# Lab notebook: a nanobody against an AMP-binding protein

## Starting design

The target is an AMP-binding protein from an unclassified Paraburkholderia; the sequence used may be only one domain of it. The binder is a nanobody of 115 residues. Each effect on binding is a computational call, drawn from how a structure prediction model rated the interface, and the structures are computed too; nothing here is measured.

Target sequence: MSNLPWLSQYPAGVAADIDLEDYPSMAVMLEQAVARFGDRIAFHQFGVNLTYRELNEYSARLAAYFQKDLQLTPGDRIALMLPNSLQQPIAMFAALRAGLTVANVNPLYTSPELANLIKDSGARAIVVMEVSAATLQQALAHVAIEHVIVARVAEMQSFPKSILVDYVARKKKKLVPDWTIAGAITFRTAMTTRPAAEFTRPSW

Starting binder sequence: QVQLVESGGALVQPGGSLRLSCAASGFTLSGLPARWYRQAPGKEREWVAGMGGDGSYTSYEDSVKGRFTISRDDARNTVYLQMNSLKPEDTAVYYCNVGFRRDYWGQGTQVTVSS

Computed backbone of the complex, before any changes:
Amino acid sequence: MSNLPWLSQYPAGVAADIDLEDYPSMAVMLEQAVARFGDRIAFHQFGVNLTYRELNEYSARLAAYFQKDLQLTPGDRIALMLPNSLQQPIAMFAALRAGLTVANVNPLYTSPELANLIKDSGARAIVVMEVSAATLQQALAHVAIEHVIVARVAEMQSFPKSILVDYVARKKKKLVPDWTIAGAITFRTAMTTRPAAEFTRPSW
Amino acid sequence: QVQLVESGGALVQPGGSLRLSCAASGFTLSGLPARWYRQAPGKEREWVAGMGGDGSYTSYEDSVKGRFTISRDDARNTVYLQMNSLKPEDTAVYYCNVGFRRDYWGQGTQVTVSS
């Protein structure tokens, strides 16, 4: 509970008649919140709003990507190296909906610490914020992981503002060290290529 | 004025091939995810294929995988769907969909697969 800070953003009176049998209670709470509050803002960052409907839609799309494109199955482990961002709740809900076990990674981990976490956890996939992608690149010299998704700093912005935000973050603020990871897919691509209808609620 | 216009729909025989085009005008295609949907008579619209804004990743509905190929030419502001080994169940109106958060839709192009 205390490790899920986005829960404090649910409107008062979202009553969860939670079925804890086979489907994670947090995913059920999201689905119920969408039924009641769909167009309300669930999260906000840098002038971008994410409504409950959008959170439900994109987390289902990303869950379908995990299931169909990455062929992850319930109980598989996924690492999330995401600081406070709009991508974080989307990725968390997608992982929970797909029945995955989440390993949250401290965004300040060094390359050796990240390499050890990847090795020790047995994570099949990692979602990393772009500001930490160079750290991951260095870790991948020493460990392997099947799938890498990079959450770009500006990708939640619409064009052309996304280009400006990316330039400022990369060139002016130098928040994103240069990186290259073969086979990496952007978070935006992962959550927008497949529709939510391709998501299949898992059973345990 | 923002527009997506599909073209290339035709009547073809089973086993045939067809290439659909989706020309964007009034906005820049580059950087935006693109998708193809189809709708057969009396059925709901269903997703067929999608690709990321950088063109490096594509994904397909199972029944078309290996037969259909989505591609893009950002210099021509156009998305394509190459359809090979066409079957009668591929008969539908095909729609182009482009965007992130704000989506644009074309009006569709009819594909009919019949002997």
């Amino acid at each position: 509970m205390s490790n899920l800070p986005w829960l404090s953003q649910y409107p008062a009176g979202v009553a969860a008649d939670i079925d804890l049998e086979d489907y994670p209670s947090m995913a059920v709470m999201l689905e119920q919140a969408v039924a009641r509050f769909g167009d309300r803002i669930a999260f906000h960052q840098f002038g971008v709003n994410l409504t409950y409907r959008e959170l439900n839609e994109y987390s289902a799309r990303l869950a379908a990507y995990f299931q169909k494109d990455l062929q992850l199955t319930p109980g598989d482990r996924i690492a999330l190296m995401l600081p406070n961002s709009l991508q974080q709740p989307i990725a968390m809900f997608a992982a929970l909906r797909a029945g995955l076990t989440v390993a949250n990674v401290n965004p300040l981990y060094t390359s050796p610490e990240l390499a050890n976490l990847i090795k020790d956890s047995g994570a099949r996939a990692i979602v990393v914020m772009e500001v930490s992608a160079a750290t991951l690149q260095q870790a991948l010299a020493h460990v392997a992981i099947e799938h890498v998704i990079v959450a770009r700093v500006a990708e939640m912005q619409s064009f052309p503002k996304s280009i400006l935000v990316d330039y400022v973050a990369r060139k002016k603020k130098k928040l994103v060290p240069d990186w290259t990871i073969a086979g990496a897919i952007t978070f935006r691509t992962a959550m927008t290529t497949r529709p939510a209808a391709e998501f299949t609620r898992p059973s345990w | 004025q923002v527009q997506l216009v599909e073209s290339g729909g035709a009547l073809v025989q089973p086993g045939g091939s067809l290439r659909l085009s989706c020309a964007a005008s009034g906005f820049t295609l580059s950087g935006l995810p693109a998708r193809w949907y189809r709708q057969a008579p009396g059925k709901e619209r269903e997703w067929v294929a999608g690709m990321g804004g950088d063109g490096s990743y594509t994904s397909y509905e199972d029944s078309v995988k290996g037969r259909f190929t989505i591609s893009r030419d950002d210099a021509r502001n156009t998305v394509y769907l190459q359809m090979n080994s066409l079957k009668p169940e591929d008969t539908a109106v095909y729609y182009c969909n482009v965007g992130f958060r704000r989506d644009y839709w074309g009006q569709g192009t009819q594909v009919t697969v019949s002997s």

Numbering is sequential along each chain, not an antibody scheme.

In the modelled complex, all three CDR loops and one framework residue of the binder meet the target. In CDR1, the backbone of Gly31 hydrogen-bonds to the target's Arg188, Pro33 rests against Thr192, and the Arg35 side chain hydrogen-bonds to the backbone of Thr192 despite having the target's like-charged Arg61 nearby. Framework Trp47 lies against Arg194, Pro195 and Glu198 and hydrogen-bonds to the backbone of Thr193. In CDR2, Tyr57 sits among Tyr65, Asp69, Ile185, Thr189 and Thr193, with a hydrogen bond to Asp69, while Ser59 hydrogen-bonds to Asp69 and Arg194. In CDR3, Phe100 is surrounded by Tyr58, Met156, Arg188, Met191 and Thr192, and Arg101 forms a salt bridge with Glu54 and a hydrogen bond to the backbone of Asn49.

## Y57W/S59L

Two CDR2 substitutions come together: Tyr57 to Trp and Ser59 to Leu. For the Y57W/S59L variant, the predicted binding affinity declines sharply, and the starting design remains the parent sequence. Tyr57 and Ser59 both hydrogen-bond to the target's Asp69, and Ser59 also reaches Arg194. The model finds no dependable placement for the candidate, so its new contacts cannot be read. Leucine cannot hydrogen-bond through its side chain, a likely part of the loss, but the two changes are not separated here.

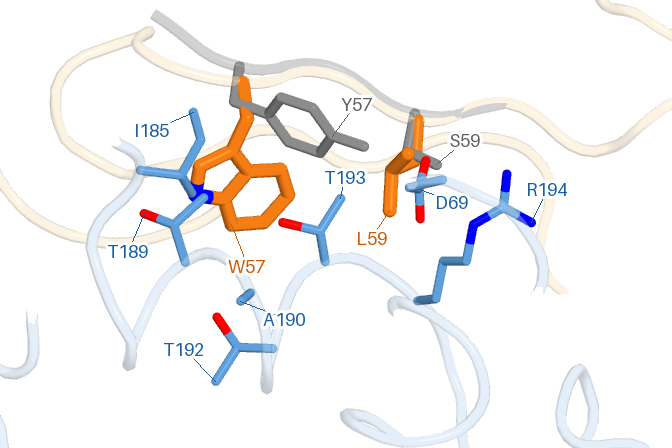
Y57W and S59L, laid onto the earlier design's pose, near the target's Asp69, Thr189, Thr193 and Arg194 (old side chains gray, new ones orange, target residues blue). Dashes in these pictures mark polar contacts in a single prediction; the discussion ignores those that don't recur across predictions.

## P33V

In CDR1, Pro33, which rests against the target's Thr192, becomes valine. Relative to the running best, P33V greatly weakens the predicted association with the target; the parent sequence is unchanged. The interface is no longer modelled with confidence. Both side chains are compact and nonpolar, so the contacts do not explain so large a drop.

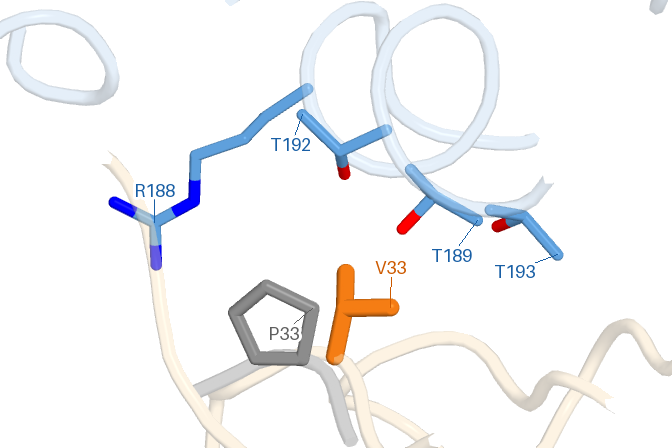
P33V in CDR1, with the target's Arg188, Thr189, Thr192 and Thr193.

## G31E/F100W

This candidate pairs a CDR1 substitution, Gly31 to Glu, with a CDR3 one, Phe100 to Trp. Per the model, binding after G31E/F100W, relative to the running best, moves upward, and the candidate becomes the parent sequence. Trp100 keeps all the neighbors Phe100 had: Tyr58, Met156, Arg188, Met191 and Thr192. Residue 31 keeps its backbone hydrogen bond to Arg188, and the backbone of the binder's Tyr60 gains one to Arg194. A larger aromatic ring may fill this mostly nonpolar pocket better, and a negative charge near Arg188 may help, but the gain belongs to the pair.

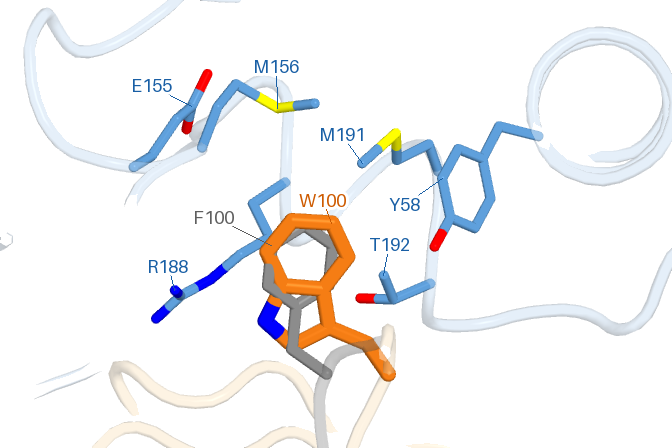
F100W in CDR3, with the target's Tyr58, Glu155, Met156, Arg188, Met191 and Thr192.

## G52S

Gly52 in CDR2, only lightly in touch with the target's Thr189 and Thr193, becomes serine. The G52S variant is built from the running best. Toward the target, it is predicted to be the weaker binder, so the parent sequence stays. Ser52 does settle against Thr189, but Tyr57 no longer packs against Asp69 and the backbone hydrogen bond from Tyr60 to Arg194 disappears. The added side chain may cost more nearby than it contributes itself.

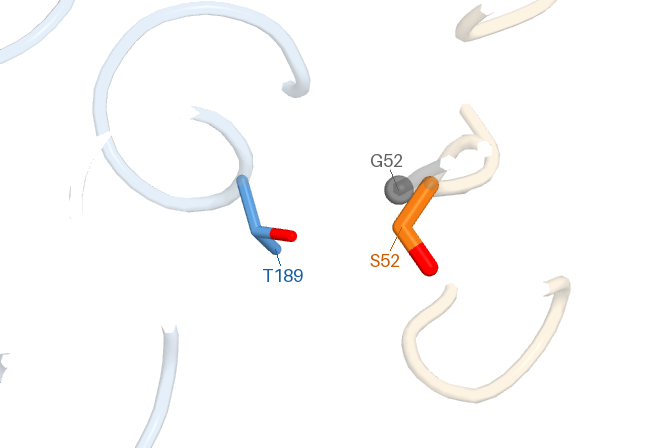
G52S in CDR2, beside the target's Thr189.

## D54Y

Also in CDR2, Asp54 becomes tyrosine. Upon D54Y, the complex with the target is predicted to form much less readily, and the parent sequence is retained. Asp54 had only slight contact with the target's Thr186 and Thr189; Tyr54 holds no steady contact at all. The binder's Ser56 gains a hydrogen bond to Thr189, which evidently does not compensate. The bulky ring may simply find no place here, though the contacts leave the size of the loss unexplained.

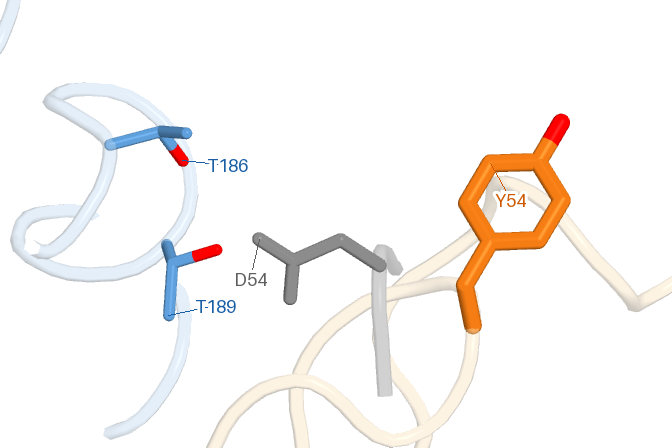
D54Y in CDR2, near the target's Thr186 and Thr189.

## P33A

Position 33 is changed again, this time from proline to alanine. For the P33A variant, the predicted binding affinity holds about steady, and the parent sequence is kept. Ala33 still rests against the target's Thr192, while Trp100 loses its contact with Tyr58. A small nonpolar side chain seems to be enough at this spot.

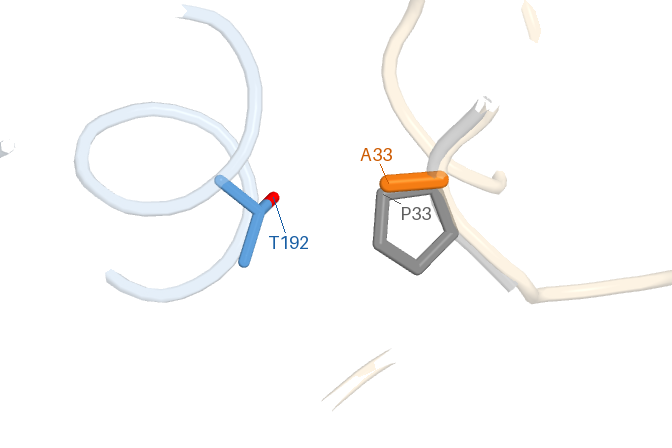
P33A in CDR1, beside the target's Thr192.

## E31Q/G50R

Glu31 in CDR1 becomes glutamine, and Gly50 in CDR2 becomes arginine. Relative to the running best, E31Q/G50R greatly weakens the predicted association with the target; the parent sequence carries on. Glu31 had a backbone hydrogen bond to Arg188, and Gly50 only brushed Thr193. No reliable pose emerges. Arginine brings bulk and positive charge close to the target's Arg194, a plausible source of strain, but either substitution could be responsible.

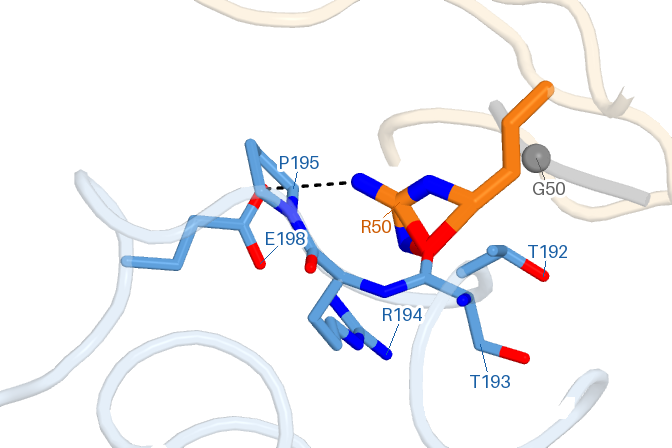
G50R in CDR2, with the target's Thr192, Thr193, Arg194, Pro195 and Glu198.

## G52N/S59Y

Two CDR2 residues change: Gly52 to Asn and Ser59 to Tyr. Per the model, binding after G52N/S59Y, relative to the running best, moves steeply downward, so the parent sequence stands. Ser59 had hydrogen bonds to the target's Asp69 and Arg194, and Gly52 sat lightly by Thr189 and Thr193. The new arrangement cannot be placed with confidence. Both substitutions add bulk, which may crowd the loop; their shares cannot be told apart from this candidate.

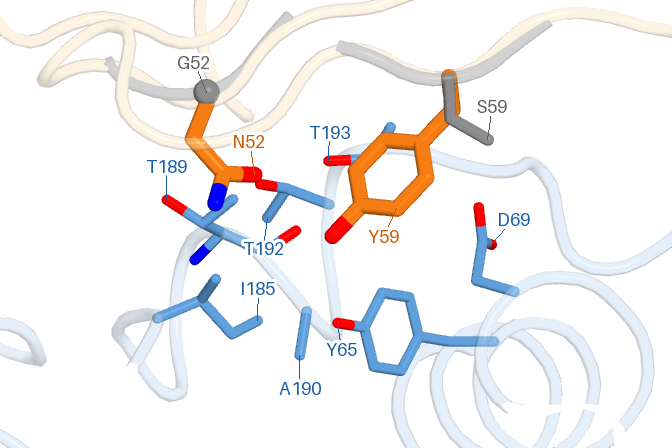
G52N and S59Y, laid onto the earlier design's pose, with the target's Tyr65, Asp69, Thr189 and Thr193 among the residues drawn.

## P33Q/G50L

CDR1 Pro33 becomes glutamine and CDR2 Gly50 becomes leucine. The P33Q/G50L variant is built from the running best. Toward the target, it is predicted to be by far the weaker binder, and the parent sequence holds. Pro33 touched Thr192 and Gly50 grazed Thr193, but the candidate's own contacts are too uncertain to use. Both side chains are larger than those they replace, so crowding is possible, with the blame undivided.

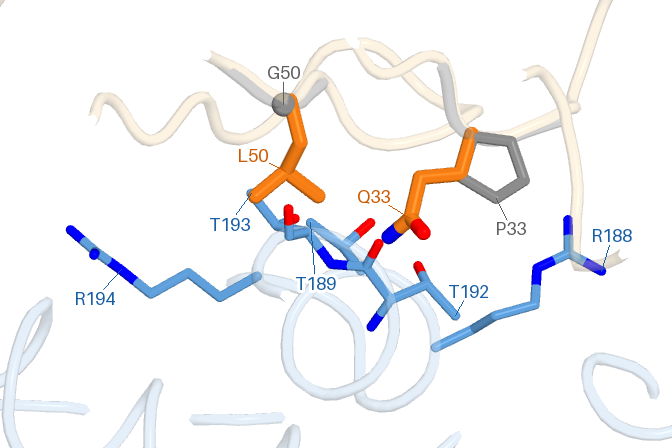
P33Q and G50L, laid onto the earlier design's pose, near the target's Arg188, Thr189, Thr192, Thr193 and Arg194.

## P33Y/W100R

Pro33 in CDR1 becomes tyrosine, and Trp100 in CDR3 becomes arginine. Upon P33Y/W100R, the complex with the target is predicted to form less readily, leaving the parent sequence in place. The binder also docks differently: Tyr33 now meets the target's Gln137, Leu140 and Ala141 and hydrogen-bonds to the backbone of Gln137, while Arg100 lies against Glu146. Replacing an aromatic ring with a charged chain probably suits the original, largely nonpolar pocket poorly, though Tyr33 may also contribute to the shift.

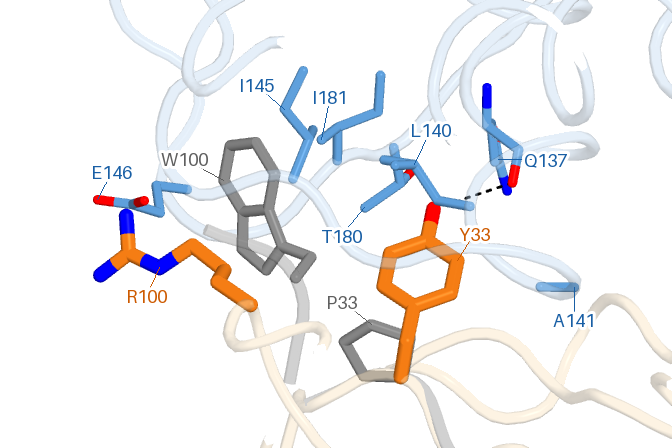
P33Y and W100R, with the old binder laid onto the new pose, near the target's Gln137, Leu140, Ala141 and Glu146.

## G50R/R101G

Gly50 in CDR2 becomes arginine, and Arg101 in CDR3 becomes glycine. For the G50R/R101G variant, the predicted binding affinity declines sharply, and the parent sequence persists. Arg101 had supplied a salt bridge to the target's Glu54 and a hydrogen bond to the backbone of Asn49. Glycine has no side chain to make either, a likely cost, but G50R is present too, and the pose is not dependable.

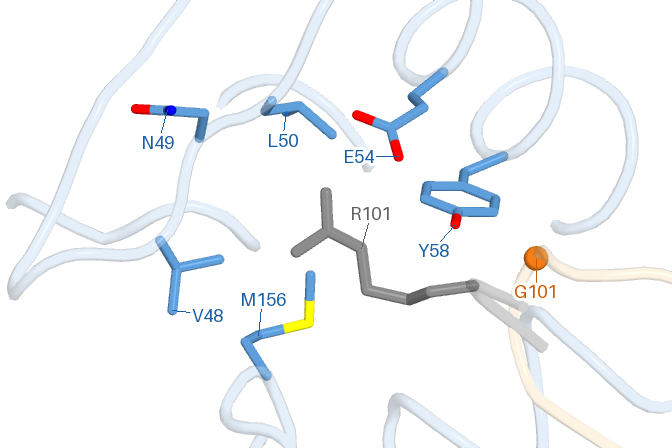
R101G in CDR3, laid onto the earlier design's pose, with the target's Asn49, Glu54 and Tyr58 among the residues drawn.

## E31Q/G50S

Glu31 again becomes glutamine, now with Gly50 to serine. Relative to the running best, E31Q/G50S greatly weakens the predicted association with the target, and the parent sequence remains. Several contacts are gained: Gln31 touches Phe159 and keeps its backbone hydrogen bond to Arg188, Ser50 hydrogen-bonds to the backbone of Thr193, and the binder's Asp103 forms a salt bridge with Arg61. Others go: Tyr57 packing on Asp69, and the hydrogen bonds from Ser59 and the Tyr60 backbone to Arg194. Losing the negative charge near Arg188 may also matter, but the pair is not resolved.

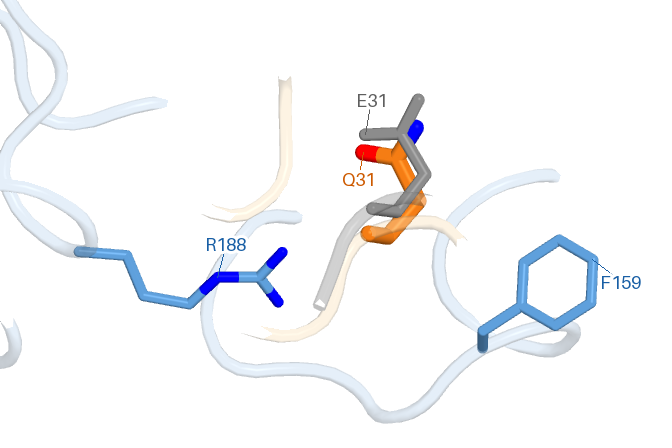
E31Q in CDR1, near the target's Phe159 and Arg188.

## T58A

Thr58 in CDR2, between two contacting residues but without steady target contact itself, becomes alanine. Per the model, binding after T58A, relative to the running best, moves upward, and this candidate becomes the parent sequence. Ala58 makes no steady contact either, so the contacts offer no explanation for the gain.

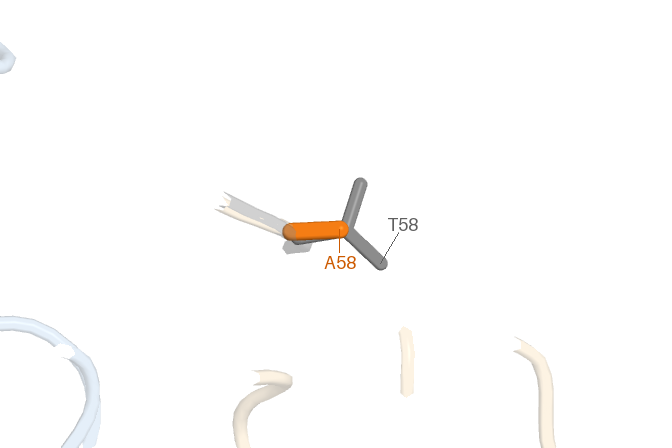
T58A in CDR2, with no target residue close enough to be drawn.

## L32E

Leu32 in CDR1, next to Glu31 and without steady target contact, becomes glutamate. The L32E variant is built from the running best. Toward the target, it is predicted to be the stronger binder, and it becomes the parent sequence. Glu32 does not touch the target steadily, so the direct contacts do not account for the improvement.

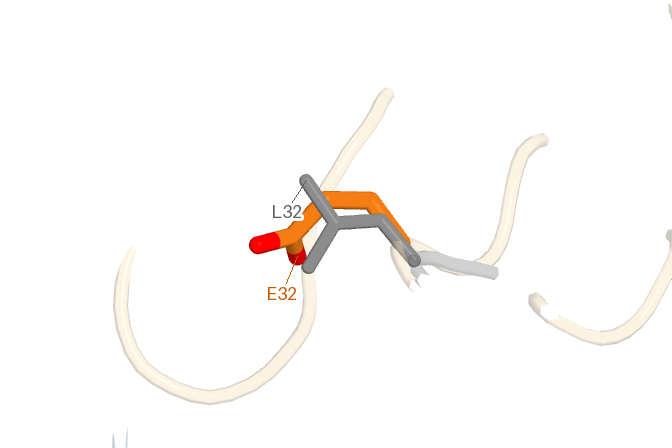
L32E in CDR1, with no target residue close enough to be drawn.

## S59Y

Ser59 in CDR2 becomes tyrosine, this time on its own. Upon S59Y, the complex with the target is predicted to form much less readily, and the parent sequence is unchanged. Ser59 holds hydrogen bonds to the target's Asp69 and Arg194; with Tyr59 the model settles on no trustworthy pose. Tyrosine can still hydrogen-bond, so its size is the likelier problem.

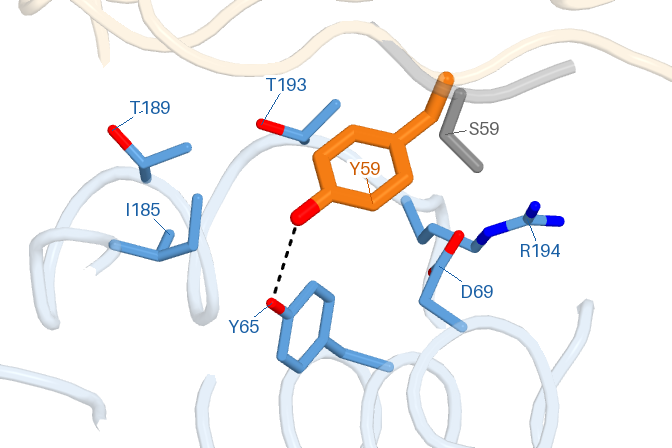
S59Y in CDR2, with the target's Tyr65, Asp69, Ile185, Thr189, Thr193 and Arg194.

## The overall best

The best candidate is the L32E one, which carries G31E, L32E, T58A and F100W. Its predicted binding is far stronger than that of the starting design. In its modelled interface, Glu31 forms a salt bridge with the target's Arg188 as well as the backbone hydrogen bond, and the other main starting contacts remain.

Final binder sequence: QVQLVESGGALVQPGGSLRLSCAASGFTLSEEPARWYRQAPGKEREWVAGMGGDGSYASYEDSVKGRFTISRDDARNTVYLQMNSLKPEDTAVYYCNVGWRRDYWGQGTQVTVSS

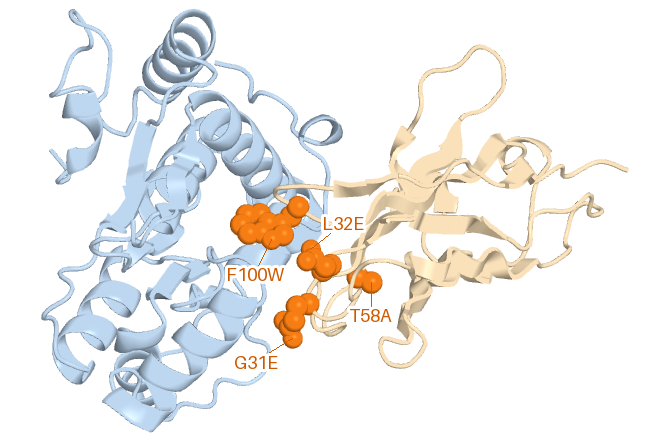
The whole final complex, target pale blue and binder pale orange, with the side chains that differ from the start as orange spheres.

## What this target wants from a binder

The predictions favor a large aromatic side chain at position 100, set among Tyr58, Met156, Arg188, Met191 and Thr192. Tryptophan arrived with G31E in a gain, and arginine there, alongside P33Y, came with a loss and a different pose. They also favor glutamate at 31, facing Arg188, although its effect was never isolated: both glutamine versions also changed Gly50.

Position 59 is best left as serine, small and polar, between Asp69 and Arg194; tyrosine fails there even alone. Tyr57 and Arg101 hold central polar contacts, with Asp69 and Glu54 respectively, and are prudent to keep, though each was changed only alongside another residue. At 33, proline and alanine score about equally, while valine does much worse for reasons the contacts do not show.

Glycine looks preferable at 52, where serine alone costs binding, and perhaps at 50, where every replacement came in a losing pair. Tyrosine at 54 is also disfavored. Finally, T58A and L32E are a reminder that positions without steady target contact can still shift the prediction, and that the reason may stay unknown.